Engineer: A loop tyrosine, the second of an adjacent pair, marks this site on a protein-tyrosine-phosphatase from Flavobacteriales.

The target sequence is: MTTPSYKILTVCLGNICRSPIAHGLVEHHANSMGITVEVDSAGTIGAHSGNAPDSRSIEIMARHGIDISNQKSRKFKLDDFGYYDLILVMDRSNYEDVVSLARDEDEVSRVKMVISDQDVPDPYYGEADGFKLVYDMLNREIPVWLGGLGR

The starting binder is: SREEAEKERYRQEARELIKIIYPMPPTPENRKVMGELYSVMYSGLYTRELVEGLKESVRQIEAQ

The predicted pose of the binder on its target:
């Protein structure tokens, strides 16, 4: 292996609520586990491009000692398929949007639901505790993904 | 089955309508419409009247 093989992209709709939390958790847990990864995040639409994460995402992560405030949102782009080994999407709708852009089966195979048969629900318009729910779901699943790298 | 196909069609319609409202300001009207759209998309709880009403609501919101 001549370069890091663990490049991970986290993807949700707007790249301000869910995928920034996932992004920060990948960095946090990879560091704790001694795993070298490169991670970024993106949205399936560009409505919030250039923005920091939602303040509620920043707050829940800061409560757990993780600073995501320097992230900037962006739209998913075709070159992401060639760059990232693993594209983790938050819900079935994100999955469908990303795979609709895939040009071959190899690119489709890189796209995985973070929870294989369950949506991580979008908290943007939801109830006040939706961000905690998202954090808890992602914090449970991301170490499992990281533990499986290289297999 | 025909029922599963109809649920999938309405899920896809809700998914597309969400993308239209999502970039818009979170007014009380937009929040209500989005909550109903997410209910259709994530849980499949719908009636034909509900989904057709949501389509009309989104069209009216867009026309503003």
């Amino acid at each position: 292996m001549t370069t890091p093989s663990y490049k991970i992209l986290t993807v949700c709709l707007g790249n301000i609520c869910r995928s920034p939390i996932a992004h920060g958790l990948v960095e946090h847990h990879a560091n704790s586990m001694g795993i070298t990864v490169e991670v970024d995040s993106a949205g399936t639409i560009g409505a919030h491009s250039g923005n920091a994460p939602d303040s509620r995402s920043i707050e829940i992560m800061a409560r757990h000692g993780i600073d995501i405030s320097n992230q900037k949102s962006r739209k998913f782009k075709l070159d992401d398929f060639g760059y990232y080994d693993l594209i983790l999407v938050m819900d079935r709708s994100n999955y469908e949007d990303v795979v609709s852009l895939a040009r071959d089966e190899d690119e489709v195979s890189r796209v995985k639901m973070v929870i294989s048969d369950q949506d991580v629900p979008d908290p943007y318009y939801g109830e006040a505790d939706g961000f905690k729910l998202v954090y808890d779901m992602l914090n449970r699943e991301i170490p499992v993904w990281l533990g499986g790298l290289g297999r | 089955s025909r029922e599963e196909a109809e649920k999938e069609r309405y899920r896809q319609e809700a998914r597309e309508l969400i993308k239209i409202i999502y970039p818009m300001p979170p007014t009380p009207e937009n929040r209500k419409v989005m909550g109903e759209l997410y209910s259709v998309m994530y849980s499949g709880l719908y009636t034909r009247e509900l989904v057709e009403g949501l389509k009309e609501s989104v069209r009216q919101i867009e026309a503003q």

How do they meet?

Analyst: Every structure and outcome here is computed, with no binder made or assayed. The binder's first helix faces target Arg92, Ser93, Glu96 and Asp97, and ends with Tyr22 against that tyrosine, target Tyr125. Its second helix runs from target Tyr125 toward Asp122 and Asp91.

Engineer: What does p.Glu8Lys/p.Gln12Glu do to the binder?

Analyst: Predicted binding is sharply reduced. Position 8 loses its salt bridge to target Arg92, and position 12 its hydrogen bond to target Glu96. Each new charge matches that of the former partner, so repulsion is a likely cause.

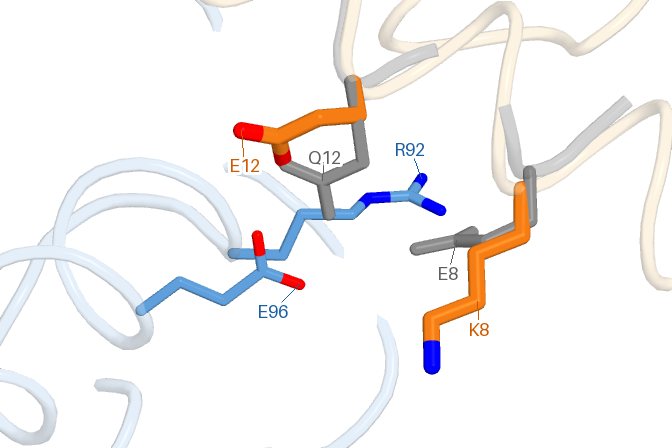
Close-up of p.Glu8Lys/p.Gln12Glu by target Arg92 and Glu96, with old side chains gray, new ones orange and target residues blue. Throughout, dashed lines are the polar contacts of just the one model drawn; the text goes by what most predictions agree on, which may be fewer bonds.

Engineer: And p.Arg11Tyr/p.Leu45Ile?

Analyst: It is predicted to boost binding and becomes the best design so far. Binder Tyr11 gives up a salt bridge to target Glu96, but lies against target Arg92 without arginine's like charge and hydrogen-bonds to the Ser93 backbone. That plausibly helps, though loop residue Ile45, with no lasting target contact, could contribute.

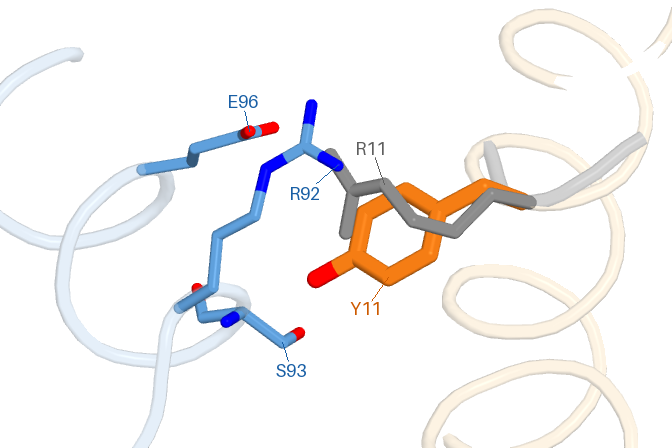
Position 11 in p.Arg11Tyr, with target Arg92, Ser93 and Glu96.

Engineer: On that background, p.Pro26Ile/p.Ser57Leu?

Analyst: The calculation favors it, so both mutations carry forward. In the binder's loop, Ile26 reaches target Tyr125 as proline did not, and binder Arg31 gains a hydrogen bond to the target Tyr124 backbone. Leu57, in the third helix, has no stable target contact, so any effect is presumably indirect.

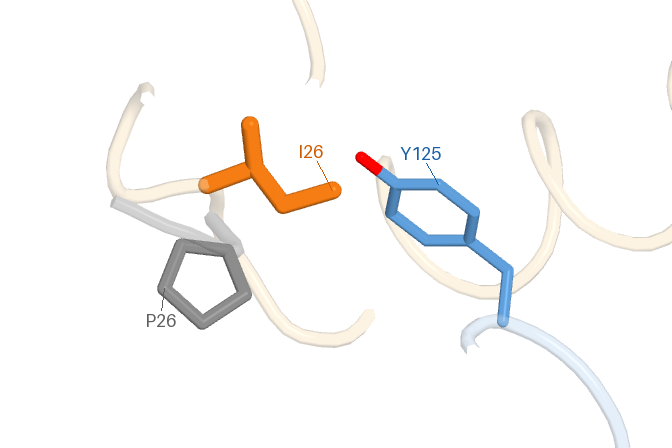
The p.Pro26Ile mutation beside target Tyr125.

Engineer: How about p.Tyr11Trp/p.Met34Tyr/p.Tyr38Thr?

Analyst: It is far inferior by the score. Binder Trp11 loses the backbone hydrogen bond to target Ser93, while Tyr34 still meets target Tyr125. Thr38 seems too short to replace a tyrosine that touched target Tyr125 and hydrogen-bonded to Asp122.

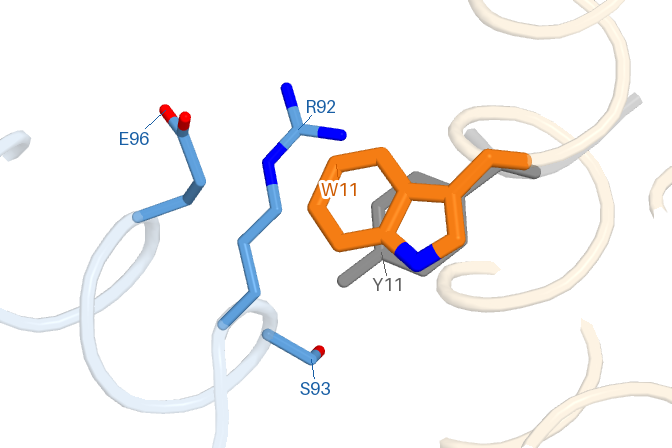
The p.Tyr11Trp mutation among target Arg92, Ser93 and Glu96.

Engineer: What about p.Arg15Tyr/p.Met34Ile?

Analyst: This mutant is predicted to be strongly deleterious. Binder Arg15 hydrogen-bonded to target Ser93 and formed salt bridges with Glu96 and Asp97; tyrosine merely rests against Ser93. Binder Ile34 keeps touching target Tyr125, making the lost charge the likelier cause.

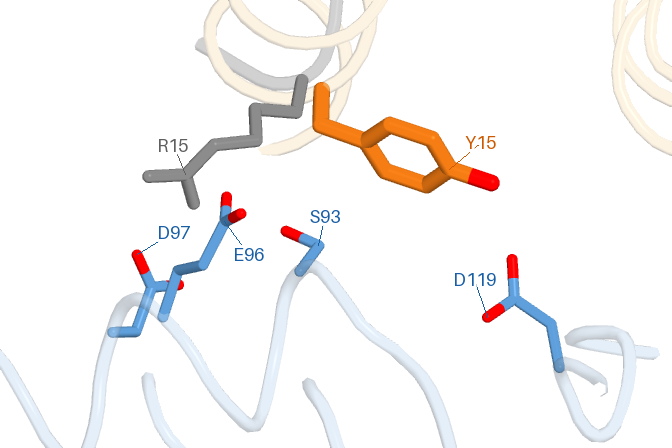
The p.Arg15Tyr mutation with target Ser93, Glu96, Asp97 and Asp119.

Engineer: And p.Glu4Ala/p.Arg15Lys/p.Val40Ile?

Analyst: Predicted binding is essentially unchanged, and the mutant is not kept. Binder Lys15 preserves the salt bridges without the hydrogen bonds to target Ser93, suggesting that charge matters more here. Binder positions 4 and 40 stay off the interface.

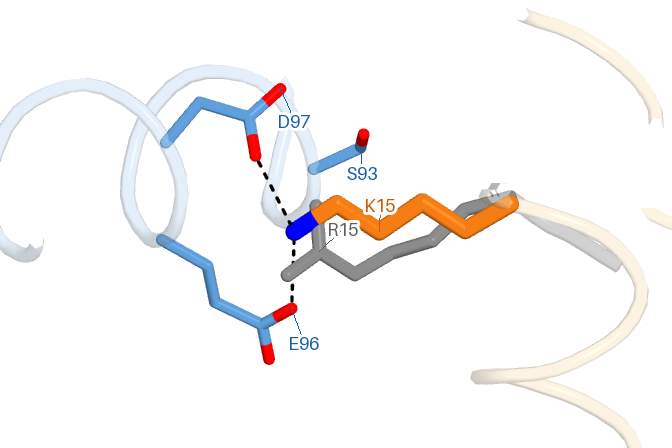
The p.Arg15Lys mutation facing target Ser93, Glu96 and Asp97.

Engineer: How does p.Tyr11Phe/p.Met34Phe fare?

Analyst: The calculation strongly disfavors it. Without a hydroxyl, binder Phe11 loses the hydrogen bond to the target Ser93 backbone. Phe34 still touches target Tyr125, but binder Ile26 no longer does. Either mutation could be responsible.

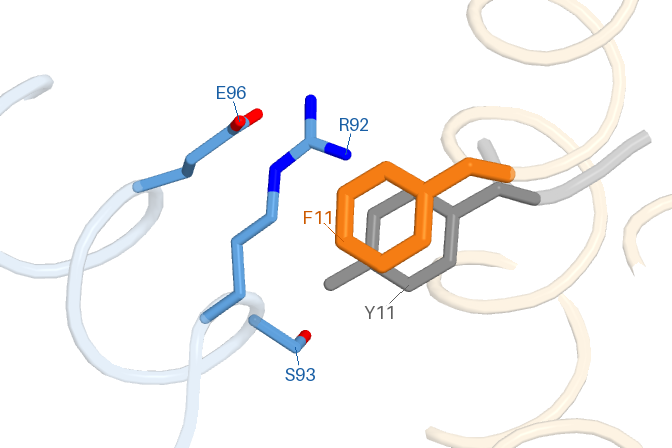
The p.Tyr11Phe mutation near target Arg92, Ser93 and Glu96.

Engineer: What follows from p.Tyr22Ile/p.Ile26Met?

Analyst: It is predicted to diminish binding. Binder Ile22 retains target Leu13, Ile45 and Tyr125, but loses Gly14, Tyr124 and the hydrogen bond to His48. It probably fills this pocket less well than tyrosine. Binder Met26 maintains contact with target Tyr125.

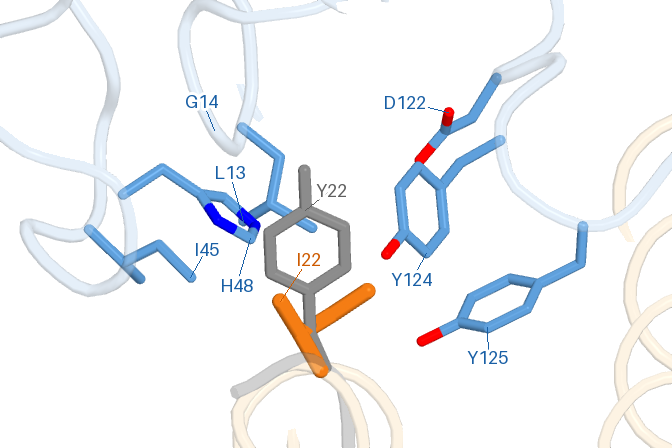
The p.Tyr22Ile mutation amid target Leu13, Gly14, Ile45, His48, Tyr124 and Tyr125.

Engineer: And p.Arg15Asp/p.Met34Val?

Analyst: Predicted binding is greatly reduced. Binder Asp15 still hydrogen-bonds to target Ser93, but puts negative charge beside Glu96 and Asp97, probably turning attraction into repulsion. Binder Val34 stays against target Tyr125.

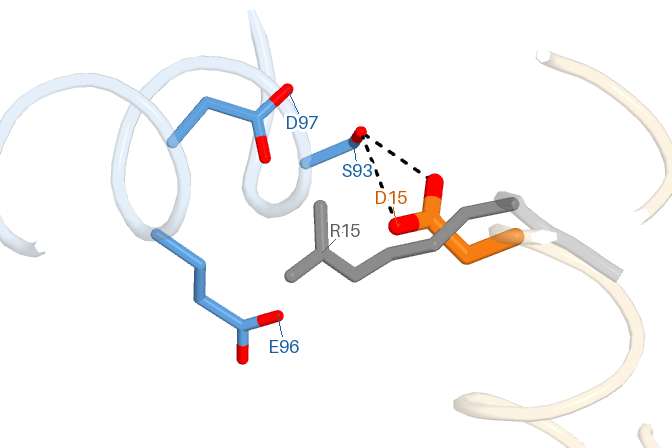
The p.Arg15Asp mutation next to target Ser93, Glu96 and Asp97.

Engineer: What about p.Gly35Ala/p.Val40Ile/p.Met41Tyr?

Analyst: It is superior by the score and becomes the best design so far. In the binder's second helix, Ala35 settles against target Tyr125, which glycine only grazed, although Ile26 largely withdraws from that ring. Tyr41 brushes target Ser93, and Ile40 remains off the interface. These small shifts single out no one mutation.

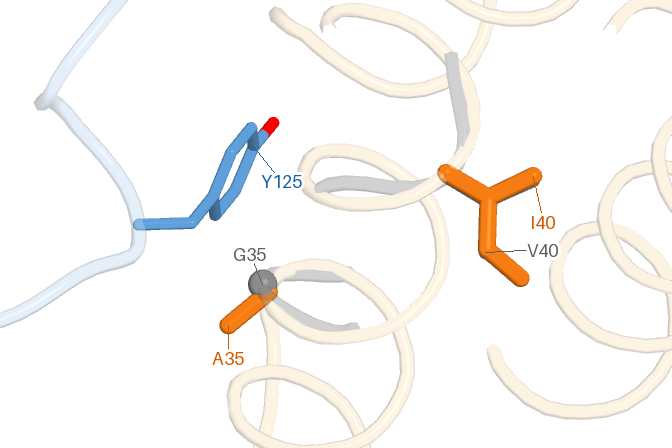
The p.Gly35Ala/p.Val40Ile mutations, shown with target Tyr125.

Engineer: From there, p.Pro23Lys/p.Tyr46Leu?

Analyst: It is heavily disfavored by the calculation, which finds no reliable binding arrangement. Binder loop residues Pro23 and Tyr46 only skimmed target Ala47 and Asp119, respectively. Those contacts explain little, though proline may shape its loop.

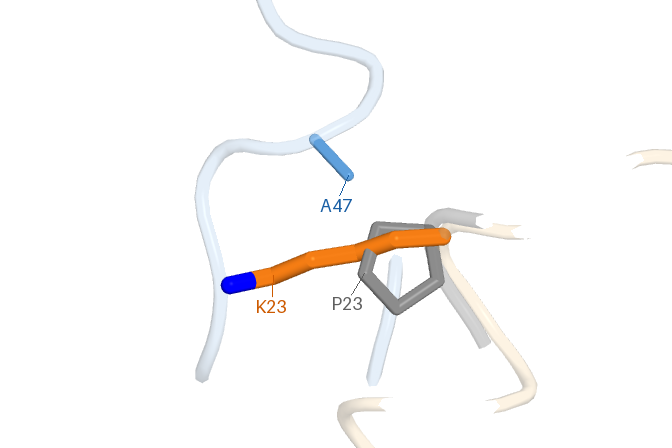
The p.Pro23Lys mutation with target Ala47.

Engineer: And p.Ala35Gly/p.Leu57Thr?

Analyst: This is predicted to be neutral and is set aside. Binder Gly35 loosens the contact with target Tyr125, and position 57 remains outside the interface. Alanine's methyl group appears dispensable.

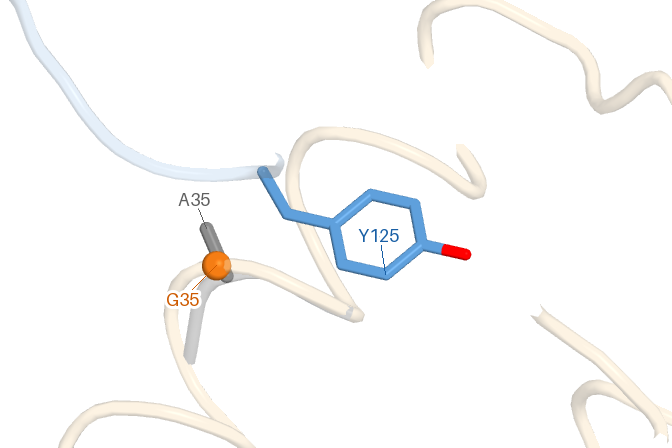
The p.Ala35Gly mutation beside target Tyr125.

Engineer: What does p.Arg15Gln/p.Lys19Arg/p.Tyr46Trp give?

Analyst: It is predicted to diminish binding severely, and its placement is too uncertain to read new contacts. Binder Arg15 and Lys19 both paired with target Asp97, while Tyr46 was peripheral. Uncharged glutamine cannot form salt bridges, which may contribute.

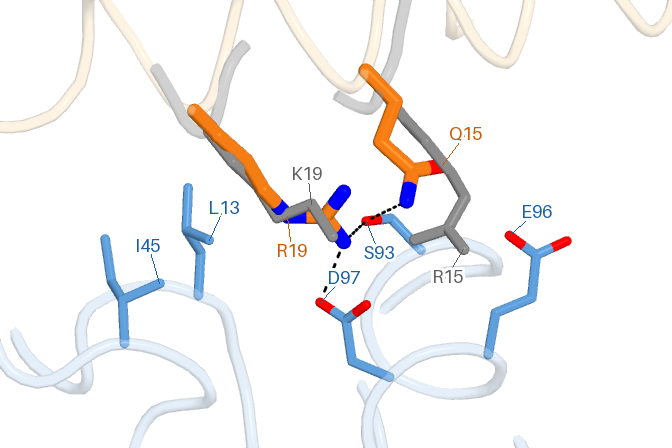
The p.Arg15Gln/p.Lys19Arg mutations with target Leu13, Ile45, Ser93, Glu96 and Asp97.

Engineer: And p.Glu4Arg/p.Ile26Leu/p.Gln64Arg?

Analyst: By the score, it is much inferior. Binder Leu26 touches target Tyr125 more fully, and neither new arginine holds a target contact. Binder Arg31 loses its hydrogen bond to target Tyr124, but others form elsewhere, so the contacts leave the drop unexplained.

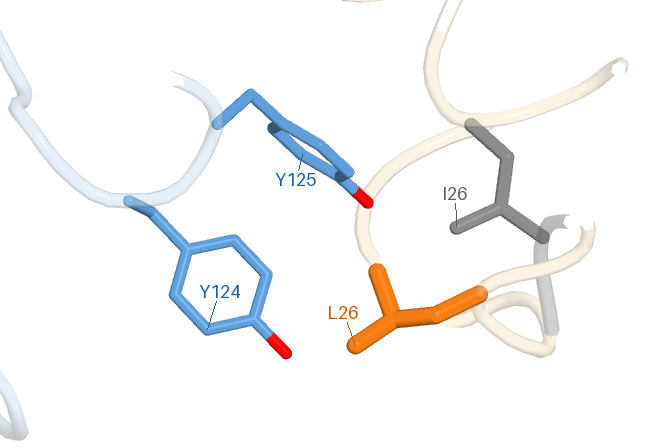
The p.Ile26Leu mutation near target Tyr124 and Tyr125.

Engineer: How about p.Asn30Gln/p.Ala35Gly?

Analyst: Predicted binding is about the same, so the best design so far stands. Binder position 30 stays clear of the target. Gly35 again eases away from target Tyr125 while binder Ile26 regains contact, perhaps compensating.

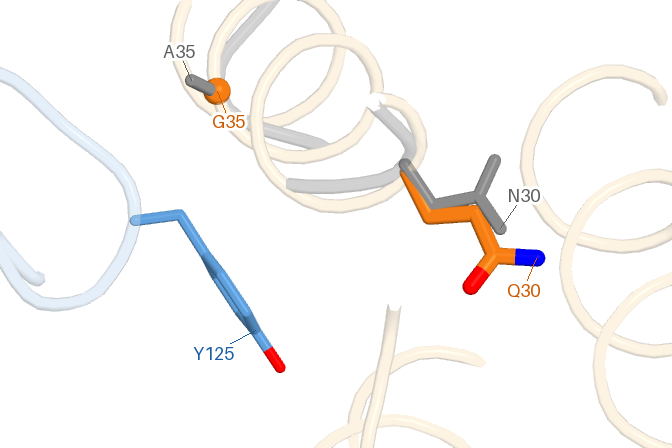
The p.Asn30Gln/p.Ala35Gly mutations, shown with target Tyr125.

Engineer: And p.Ile26Asn/p.Ala35Val/p.Tyr41Met?

Analyst: The calculation disfavors it. Binder Asn26 meets target Tyr125 and Met41 meets target Ser93, but Val35 only grazes Tyr125, and binder Tyr22 loses target Tyr124. Branched valine may suit this helix poorly, though its effect is not isolated.

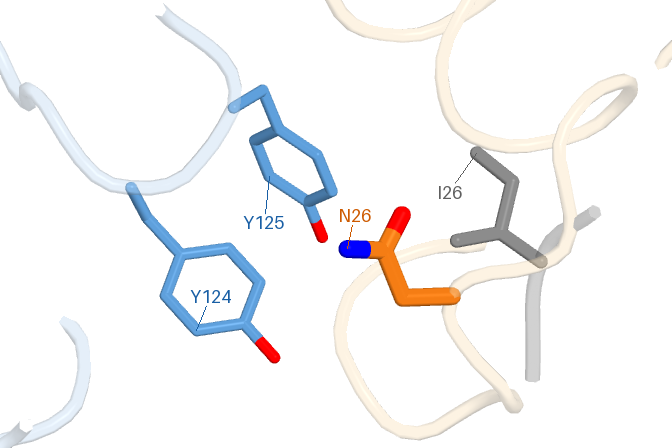
The p.Ile26Asn mutation by target Tyr124 and Tyr125.

Engineer: What happens with p.Arg31Lys/p.Tyr42Pro?

Analyst: It is predicted to be highly deleterious. Binder Lys31 loses target Tyr124 and Tyr125 while staying near the like-charged Arg56. Pro42 gives up tyrosine's hydrogen bond to target Asp91 and its contacts with Asp119, Pro121 and Asp122. Proline may also distort the second helix.

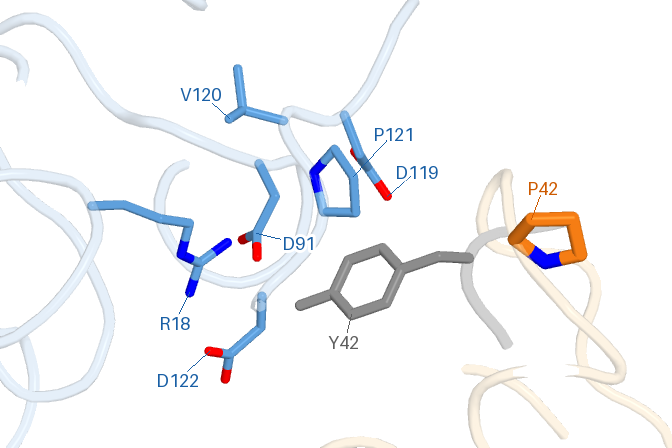
The p.Tyr42Pro mutation with target Arg18, Asp91, Asp119, Pro121 and Asp122.

Engineer: And p.Arg15Met/p.Lys19Leu?

Analyst: Predicted binding is reduced by a wide margin. Binder Met15 keeps only target Ser93, and Leu19 just brushes target Leu13. The salt bridges to target Glu96 and Asp97 vanish, and hydrophobic side chains seem a poor substitute.

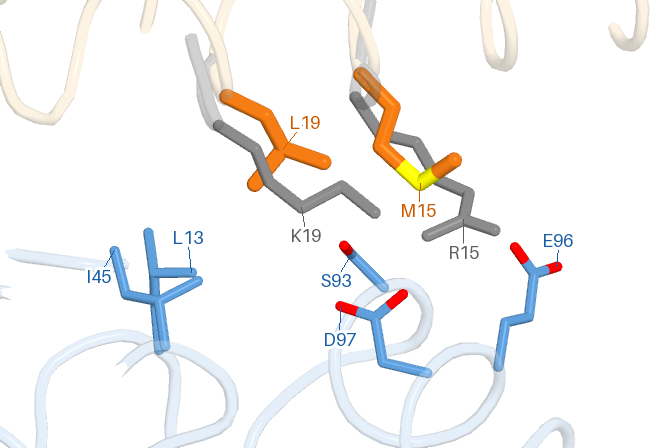
The p.Arg15Met/p.Lys19Leu mutations with target Leu13, Ile45, Ser93, Glu96 and Asp97.

Engineer: What about p.Tyr11Glu/p.Arg31Glu?

Analyst: It is strongly disfavored by the calculation, with no dependable model of the complex. Glutamates might seem to complement target Arg92 and Arg56. However, they replace binder residues that hydrogen-bonded to the backbone of target Ser93 and Tyr124, and those fits may matter more.

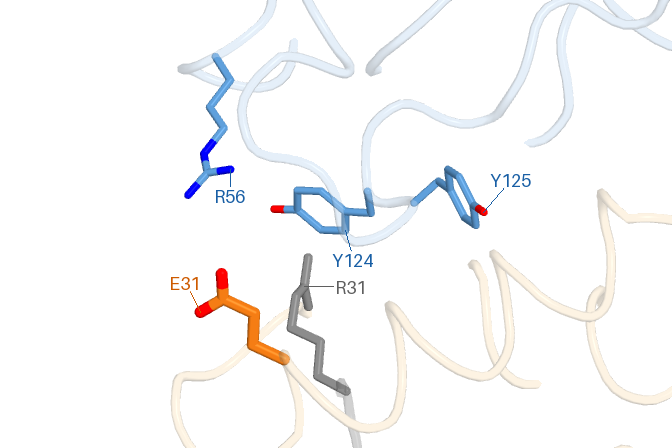
The p.Arg31Glu mutation with target Arg56, Tyr124 and Tyr125.

Engineer: Which design is best overall?

Analyst: The one carrying p.Arg11Tyr/p.Pro26Ile/p.Gly35Ala/p.Val40Ile/p.Met41Tyr/p.Leu45Ile/p.Ser57Leu. It is far superior to the start by the score, and its interface is confidently predicted.

Its sequence is: SREEAEKERYYQEARELIKIIYPMPITPENRKVMAELYSIYYSGIYTRELVEGLKELVRQIEAQ

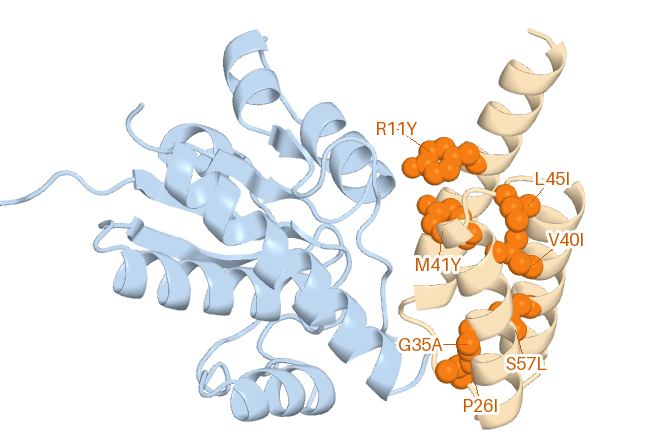
The whole final complex, with the target pale blue, the binder pale orange and side chains that differ from the start as orange spheres.

Engineer: So what does this target want from a binder?

Analyst: The predictions favor a positive side chain at binder position 15, arginine or lysine, with Lys19 alongside, facing target Glu96 and Asp97. They favor binder Glu8 and Tyr11 against target Arg92, and Gln12 toward Glu96. Binder Tyr22 fills the pocket by target His48, while Tyr38 and Tyr42 offer rings and hydrogen bonds to target Asp122 and Asp91. Around target Tyr125, the preferred binder residues are Arg31, Met34 and a small residue at 35.

Mutations came in groups, so these preferences are inferences. Replacing Met34, for example, always accompanied another interface change. With that caution, the predictions argue against neutral or acidic residues at binder position 15, charges at 8 and 12 that repel their partners, proline in the second helix, and giving up the hydrogen-bonding tyrosines at 11, 22, 38 and 42.